A nanobody against a Chloroflexota carrier domain

The surface this nanobody covers is mostly helical, with hydrophobic side chains lying among charged ones. It belongs to a carrier domain-containing protein from Chloroflexota. Structures and outcomes alike are computed rather than measured, so each verdict on binding is a prediction from a modelled interface.

The target: MTTATAMNKTEIRGVLLEALAMIAPEADFAMLTPDANVRETLDIDSFDFLNFLIEVDRILGVETPEADYGRLNSLDEMVAYFGVRVST

The starting nanobody: QVQLQESGGGLVQAGGSLRLSCAASGQTLSRKAVGWFRQAPGKEREFVALIGALFGSPYYADSVQGRFTISRDNAETTVYLQMNSLKPEDTAVYYCAAGNRVVALRESEYDYWGQGTQVTVSS

The two are predicted to dock like this:
Amino acid sequence: MTTATAMNKTEIRGVLLEALAMIAPEADFAMLTPDANVRETLDIDSFDFLNFLIEVDRILGVETPEADYGRLNSLDEMVAYFGVRVST
Amino acid sequence: QVQLQESGGGLVQAGGSLRLSCAASGQTLSRKAVGWFRQAPGKEREFVALIGALFGSPYYADSVQGRFTISRDNAETTVYLQMNSLKPEDTAVYYCAAGNRVVALRESEYDYWGQGTQVTVSS
């Protein structure tokens, strides 16, 4: 796809929210501020988190090694993490 | 299953605007990603825009970013593509498509397709 050159931060945030909504369909996203801890806010366990990352990989083509999980706490951190990796 | 019908195409001068509609029948578009694709004569079909299934997040090809806007009605039966500042390069048959993934960036991920509507932009 020729459009993969530059997903902007808003589009990446949208992908993350769509994937989170798929994983946690009953969660209340109104409490998810950009700096809130996602897993705590949405009550996502480690199995759900892995499934979220699998879906993000399917959409964006970015694998996330377990060593990086500690960098993926807030929505802002995730947008920054994936933003630099989708661009490259 | 869902059937899709595009409308709103036509002939427009460069710099003009058109609004395409994609109407669903049989089922609503609830929980479906919906995309617009286009194909000019002699070229491969290319992605234009999509709206995500659950959050309604929009995505655009670089060539249309800032000029086109995708949206979905509240009843989730119709998706719109507002096309502003049209250029001759936008001339194509525009296809609406729907898939069961929350976001579908690849054409192969779309299971339901409309017949297409012609958009012609004259200089």

Numbering runs sequentially along each chain, not by an antibody scheme. The nanobody's CDR2 loop gathers around the target's Glu18, while CDR3 reaches toward the target's Arg58 and Ile59. Each step makes substitutions in the best nanobody so far, which we call the template.

Does the variant with S57T and Y59F, both in CDR2, retain less affinity than the template?

Prediction: No, it retains about the same, and the template stays. Thr57 keeps serine's packing and its hydrogen bonds to the target's Glu18. Phe59, lacking a hydroxyl, gives up hydrogen bonds to the backbone of the target's Gly14 and Val15, but still packs on Met7, Glu11 and Val15 and adds Met1. The ring may matter more than its hydroxyl.

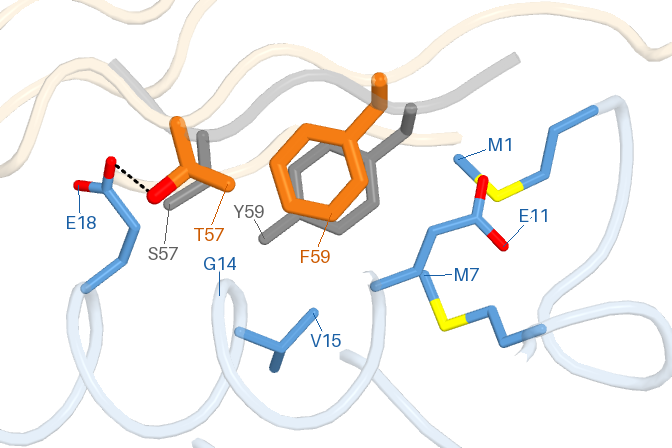
S57T and Y59F near the target's Met7, Glu11, Val15 and Glu18, with old side chains gray, new ones orange and target residues blue. Dashes in these pictures mark polar contacts in a single prediction; a bond that most other predictions lack is treated as absent in the text.

How does G52K, in CDR2, compare with the template in affinity?

Prediction: It falls far short. Gly52 only grazes the target's Glu18, and with lysine there the model finds no convincing way to dock the nanobody. Opposite charges might seem a good match, but a long side chain probably disturbs this closely fitted loop.

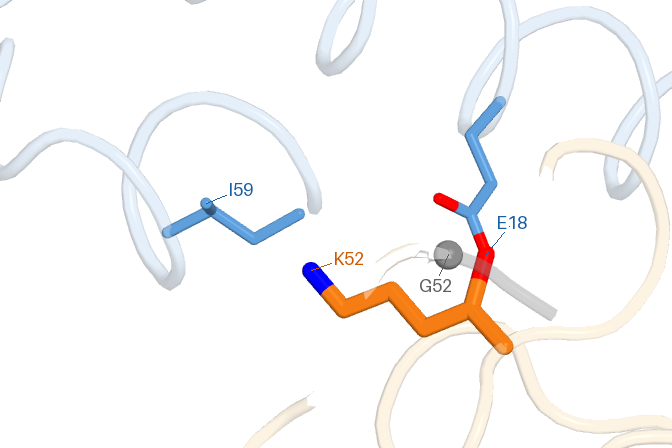
G52K with the target's Glu18 and Ile59.

Is R101N, in CDR3, tolerated without loss of affinity?

Prediction: Yes, affinity is about unchanged, and we keep the template. Arg101 packs against the target's Arg58, placing like charges together. Asparagine removes that repulsion and keeps the packing, so the positive charge appears dispensable.

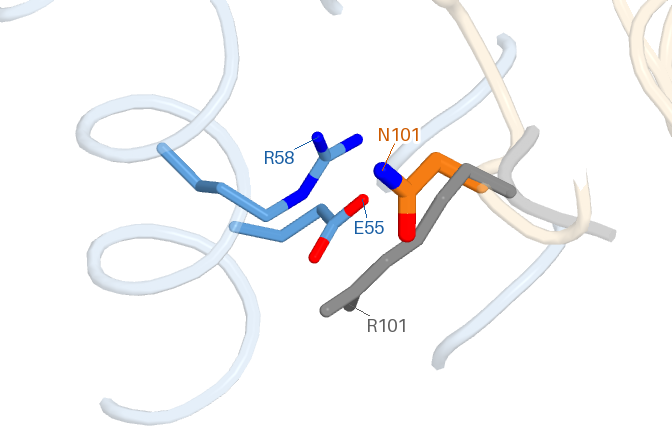
R101N with the target's Glu55 and Arg58.

Does A53L, in CDR2, show enhanced affinity over the template?

Prediction: No, it is greatly diminished. Ala53 hydrogen bonds to the target's Glu18 through its backbone, and the leucine variant has no reliable docked arrangement. The larger side chain may keep that backbone from settling into place.

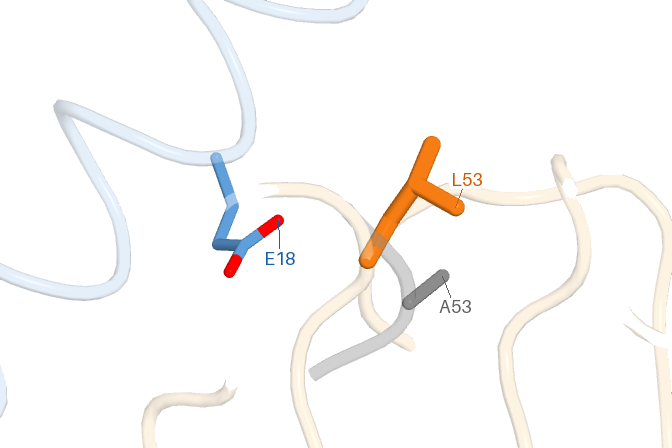
A53L with the target's Glu18.

Does the CDR3 pair V102Q and V103W retain less affinity than the template?

Prediction: Yes, it retains less. Both keep the valines' contacts, while Gln102 adds a hydrogen bond to the target's Glu55 and Trp103 spreads onto its Met7 and Val15. However, the nanobody's Tyr59 loses its packing on Val15 and its hydrogen bonds to the target backbone. Tryptophan may be crowding it out, though the pair does not separate the two effects.

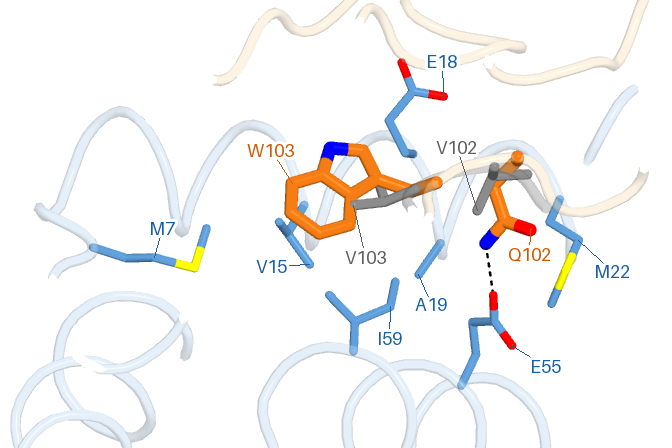
V102Q and V103W with the target's Met7, Val15, Glu18, Met22, Glu55 and Ile59.

How does the CDR2 pair G52F and A53S compare with the template?

Prediction: It falls short in affinity. Phe52 finds packing on the target's Val15 and Glu18, but Ser53 lacks alanine's backbone bond to Glu18. The nanobody's Leu54 also leaves the target's Met22, and its Tyr59 loses hydrogen bonds. A larger residue can evidently fit at 52, but perhaps only by displacing its neighbours.

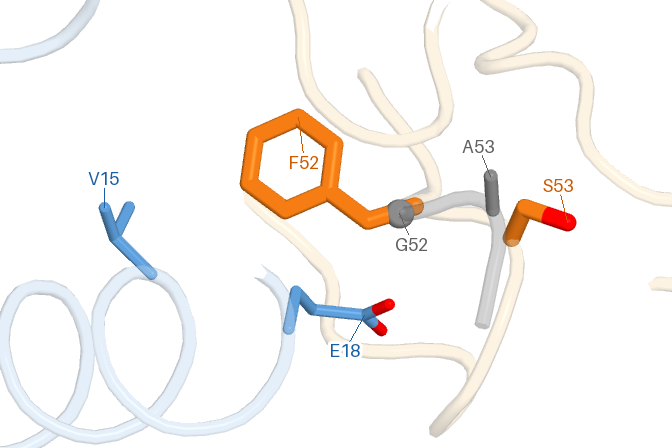
G52F and A53S with the target's Val15 and Glu18.

Is L54F, in CDR2, tolerated without loss of affinity?

Prediction: Yes, and affinity even improves, so this becomes the template. Like leucine, Phe54 packs on the target's Ala21 and Met22 and bonds to Glu18 through its backbone. A broad ring may cover this hydrophobic patch better, but the contacts alone do not explain the gain. Elsewhere, the nanobody's Leu105 slips off the target's Ile59.

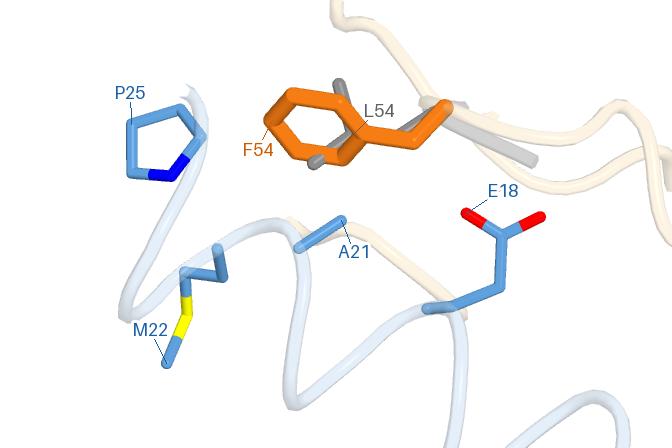
L54F with the target's Glu18, Ala21, Met22 and Pro25.

Does L105N, in CDR3, show enhanced affinity over the template?

Prediction: No, it is greatly diminished. Leu105 only brushes the target's Met7 and Ile59, yet with asparagine, which makes no lasting contact, the whole nanobody shifts. Its Ser57 loses side-chain contact with the target's Glu18, and its Arg101 leaves the target's Arg58. Even a lightly touching hydrophobic residue may help seat the binder.

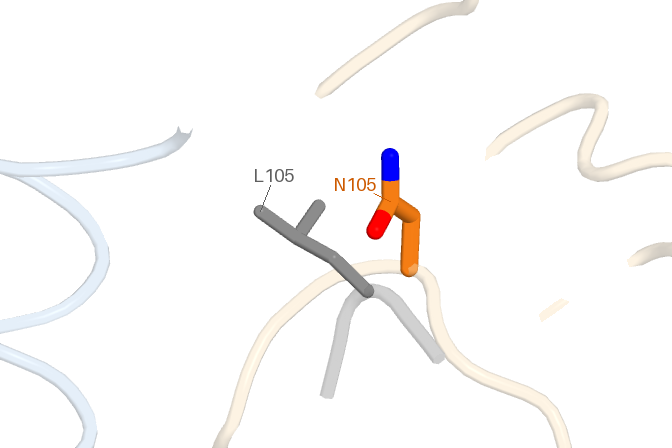
L105N in superimposed binders, with no target residue near enough to draw.

Does F55L, in CDR2, retain less affinity than the template?

Prediction: Yes, it retains less. Phe55 packs on the target's Leu17, Glu18, Ala21 and Phe29. Leucine keeps the helix contacts but cannot reach Phe29, suggesting that ring-to-ring packing is valuable here. The nanobody's Arg106 also loses a hydrogen bond to the backbone of the target's Arg58.

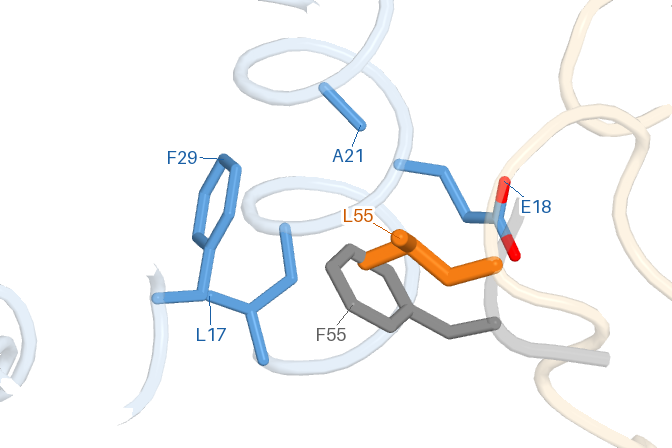
F55L with the target's Leu17, Glu18, Ala21 and Phe29.

How does Y59D, in CDR2, compare with the template in affinity?

Prediction: It falls far short, with no credible placement on the target. In this template, Tyr59 lies on the target's Met7, Glu11 and Val15 and bonds to the backbone of Glu11 and Val15. Aspartate removes the ring that phenylalanine preserved and brings negative charge toward Glu11, and either could be costly.

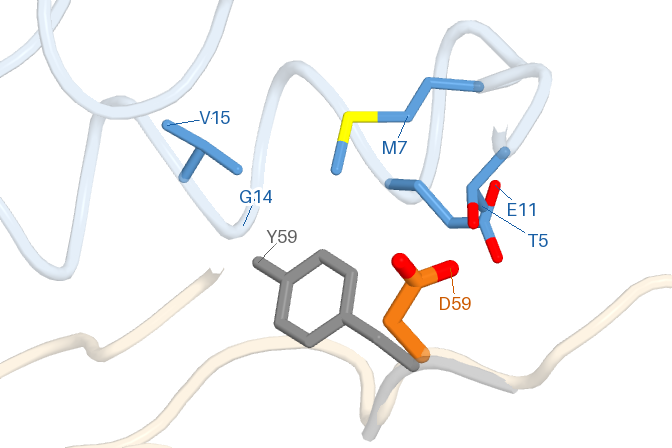
Y59D overlaid on the template complex, with the target's Met7, Glu11, Gly14 and Val15.

Are R101I and V103I, in CDR3, tolerated without loss of affinity?

Prediction: No, affinity is lost. Ile103 keeps valine's contacts and adds the target's Val15. Ile101 hardly reaches the target's Arg58 and cannot make the salt bridge to its Glu55 that Arg101 has in this template. Weaker contact at 101 or extra bulk at 103 could be responsible.

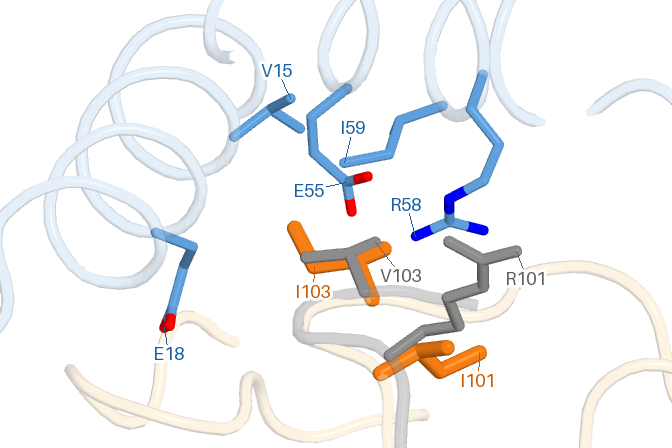
R101I and V103I with the target's Val15, Glu18, Glu55, Arg58 and Ile59.

Does L105F, in CDR3, show enhanced affinity over the template?

Prediction: Yes, it is enhanced, and Phe105 joins Phe54 in the template. Where leucine made only glancing contact, the ring packs on the target's Ile59, and the nanobody's Val102 gains contact with the target's Glu55. Together with the asparagine result, this suggests that the site rewards a hydrophobic side chain with enough reach.

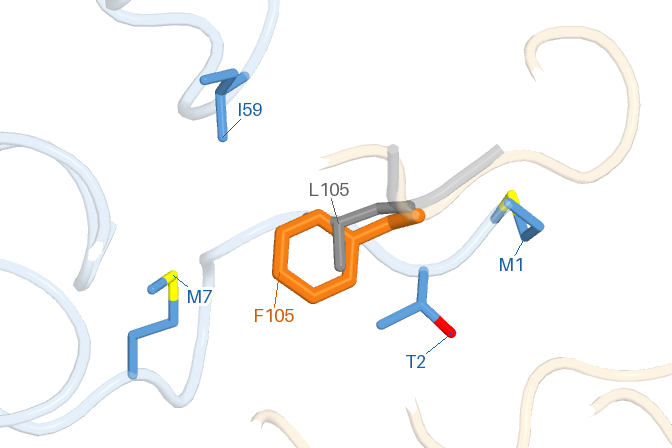
L105F with the target's Met1, Thr2, Met7 and Ile59.

Does the variant with F55Y in CDR2 and F105N in CDR3 retain less affinity than the template?

Prediction: Yes, it retains far less. Tyr55 still meets the target's Leu17, Glu18 and Phe29 but loses Ala21, while Asn105 gives up the packing on the target's Ile59. Asparagine has already fared poorly there, so this pair tells us little about tyrosine itself.

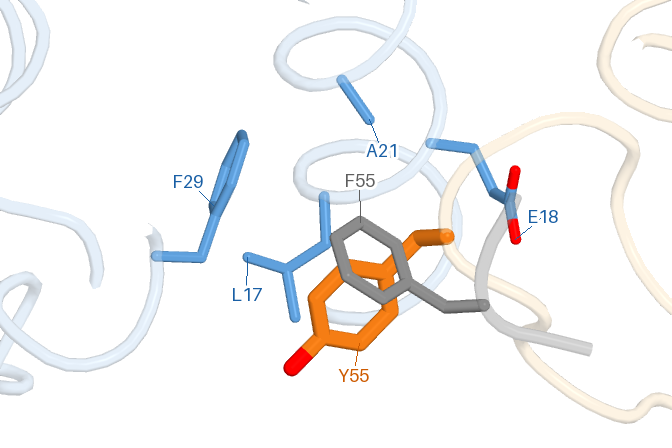
F55Y with the target's Leu17, Glu18, Ala21 and Phe29.

How does G56L, in CDR2, compare with the template in affinity?

Prediction: It falls far short. Leu56 keeps glycine's backbone bond to the target's Glu18 and adds packing on Leu17, Glu18 and Ala21. Next door, however, the nanobody's Ser57 loses its hydrogen bonds to Glu18 and its packing on the target's Gly14. The new hydrophobic contact seems to pull the loop out of its bonding arrangement.

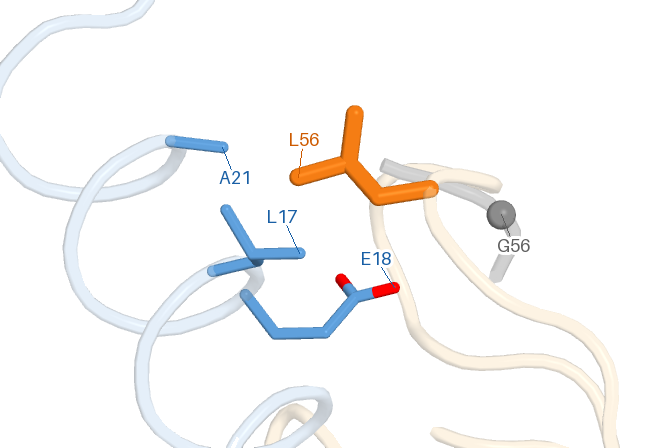
G56L in superimposed binders, with the target's Leu17, Glu18 and Ala21.

Is F55Y on its own tolerated without loss of affinity?

Prediction: No, the loss is large. Tyr55 again keeps the target's Phe29 and loses Ala21. Farther away, the nanobody's Tyr59 comes off the target's Met7, and its Phe105 off the target's Ile59. A single added hydroxyl is enough, perhaps because it suits this hydrophobic patch poorly and tilts the binder.

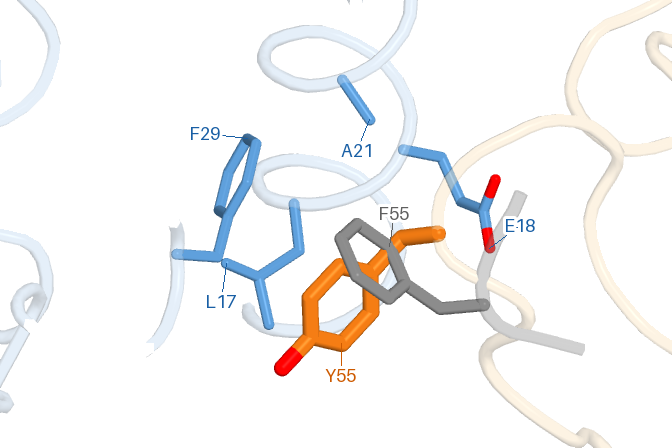
F55Y alone, with the target's Leu17, Glu18, Ala21 and Phe29.

Does the variant with F54L in CDR2 and R101G in CDR3 show enhanced affinity over the template?

Prediction: No, it is greatly diminished. Leu54 touches the same target residues as phenylalanine but reverses an earlier gain. Gly101 has no side chain to bridge to the target's Glu55 or pack on its Arg58, and may also loosen the loop. Both substitutions could contribute.

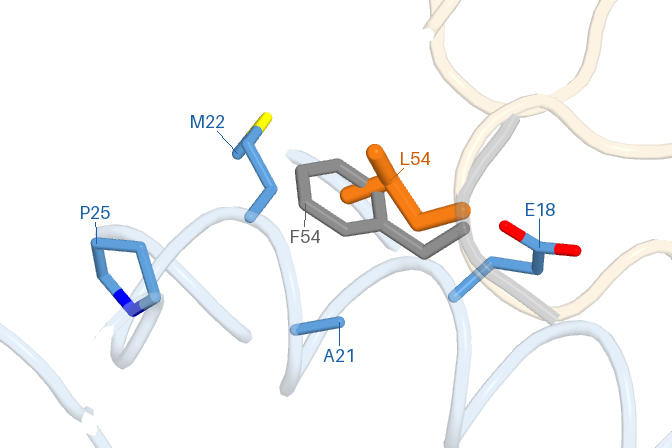
F54L with the target's Glu18, Ala21, Met22 and Pro25.

Does the variant with G56N in CDR2 and R101H in CDR3 retain less affinity than the template?

Prediction: No, it holds more, and both substitutions enter the template. Asn56 keeps the backbone bond to the target's Glu18 and, unlike leucine, leaves the nanobody's Ser57 bonded. Asparagine can adopt backbone turns typical of glycine, which may explain its fit. His101 gives up the salt bridge to the target's Glu55 but packs on Arg58 without arginine's like-charge repulsion. We cannot credit either substitution alone.

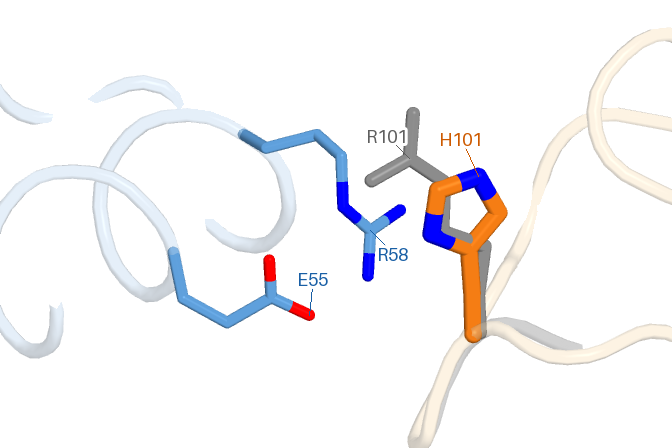
R101H with the target's Glu55 and Arg58.

How does A104W, in CDR3, compare with the template in affinity?

Prediction: It falls far short, and the template stays. Ala104 scarcely touches the target's Arg58. Tryptophan finds no stable contact, and the nanobody docks differently, perhaps because the large ring is incompatible with the loop's earlier placement.

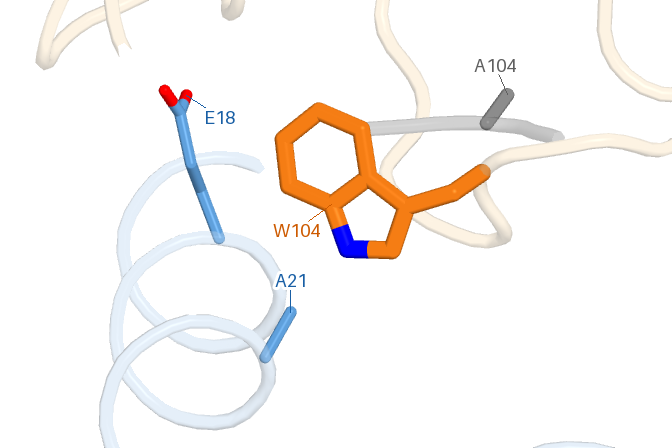
A104W in superimposed binders, with the target's Glu18 and Ala21.

The best design carries L54F, G56N, R101H and L105F. It is predicted to bind far better than the start, with a confidently modelled interface.

Its sequence: QVQLQESGGGLVQAGGSLRLSCAASGQTLSRKAVGWFRQAPGKEREFVALIGAFFNSPYYADSVQGRFTISRDNAETTVYLQMNSLKPEDTAVYYCAAGNHVVAFRESEYDYWGQGTQVTVSS

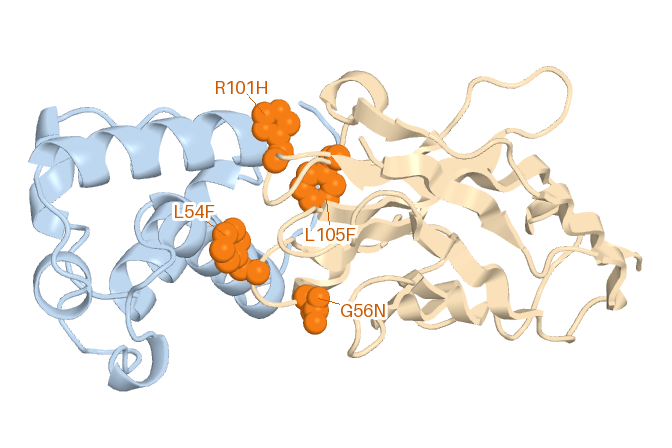
The final complex, with the target pale blue, the binder pale orange and side chains that differ from the start as orange spheres.

What, then, does this target want? The predictions favor a CDR2 loop that holds the target's Glu18 with backbone hydrogen bonds from positions 53 to 57, plus the hydroxyl of Ser57. That loop does best with Gly52 and Ala53 left small, and accepts glycine or asparagine at 56. Aromatic rings flank it: Phe54 on the target's Ala21 and, in the final model, Pro25; Phe55 on its Leu17, Ala21 and Phe29; and Tyr59, or possibly phenylalanine, on its Met7, Glu11 and Val15.

In CDR3, the predictions favor the compact valines at 102 and 103, phenylalanine at 105 against the target's Ile59, and a residue at 101, such as histidine, that packs on the target's Arg58. In the final model the nanobody's Glu109 and Arg31 also form salt bridges with the target's Arg58 and Glu26 respectively, though no step tests them.

The predictions argue against bulk at binder positions 52, 53 and 104, leucine at 55 or 56, tyrosine at 55, aspartate at 59 and asparagine at 105. Above all, they disfavor new contacts that come at the cost of the hydrogen bonds to the target's Glu18 or of the aromatic packing around it.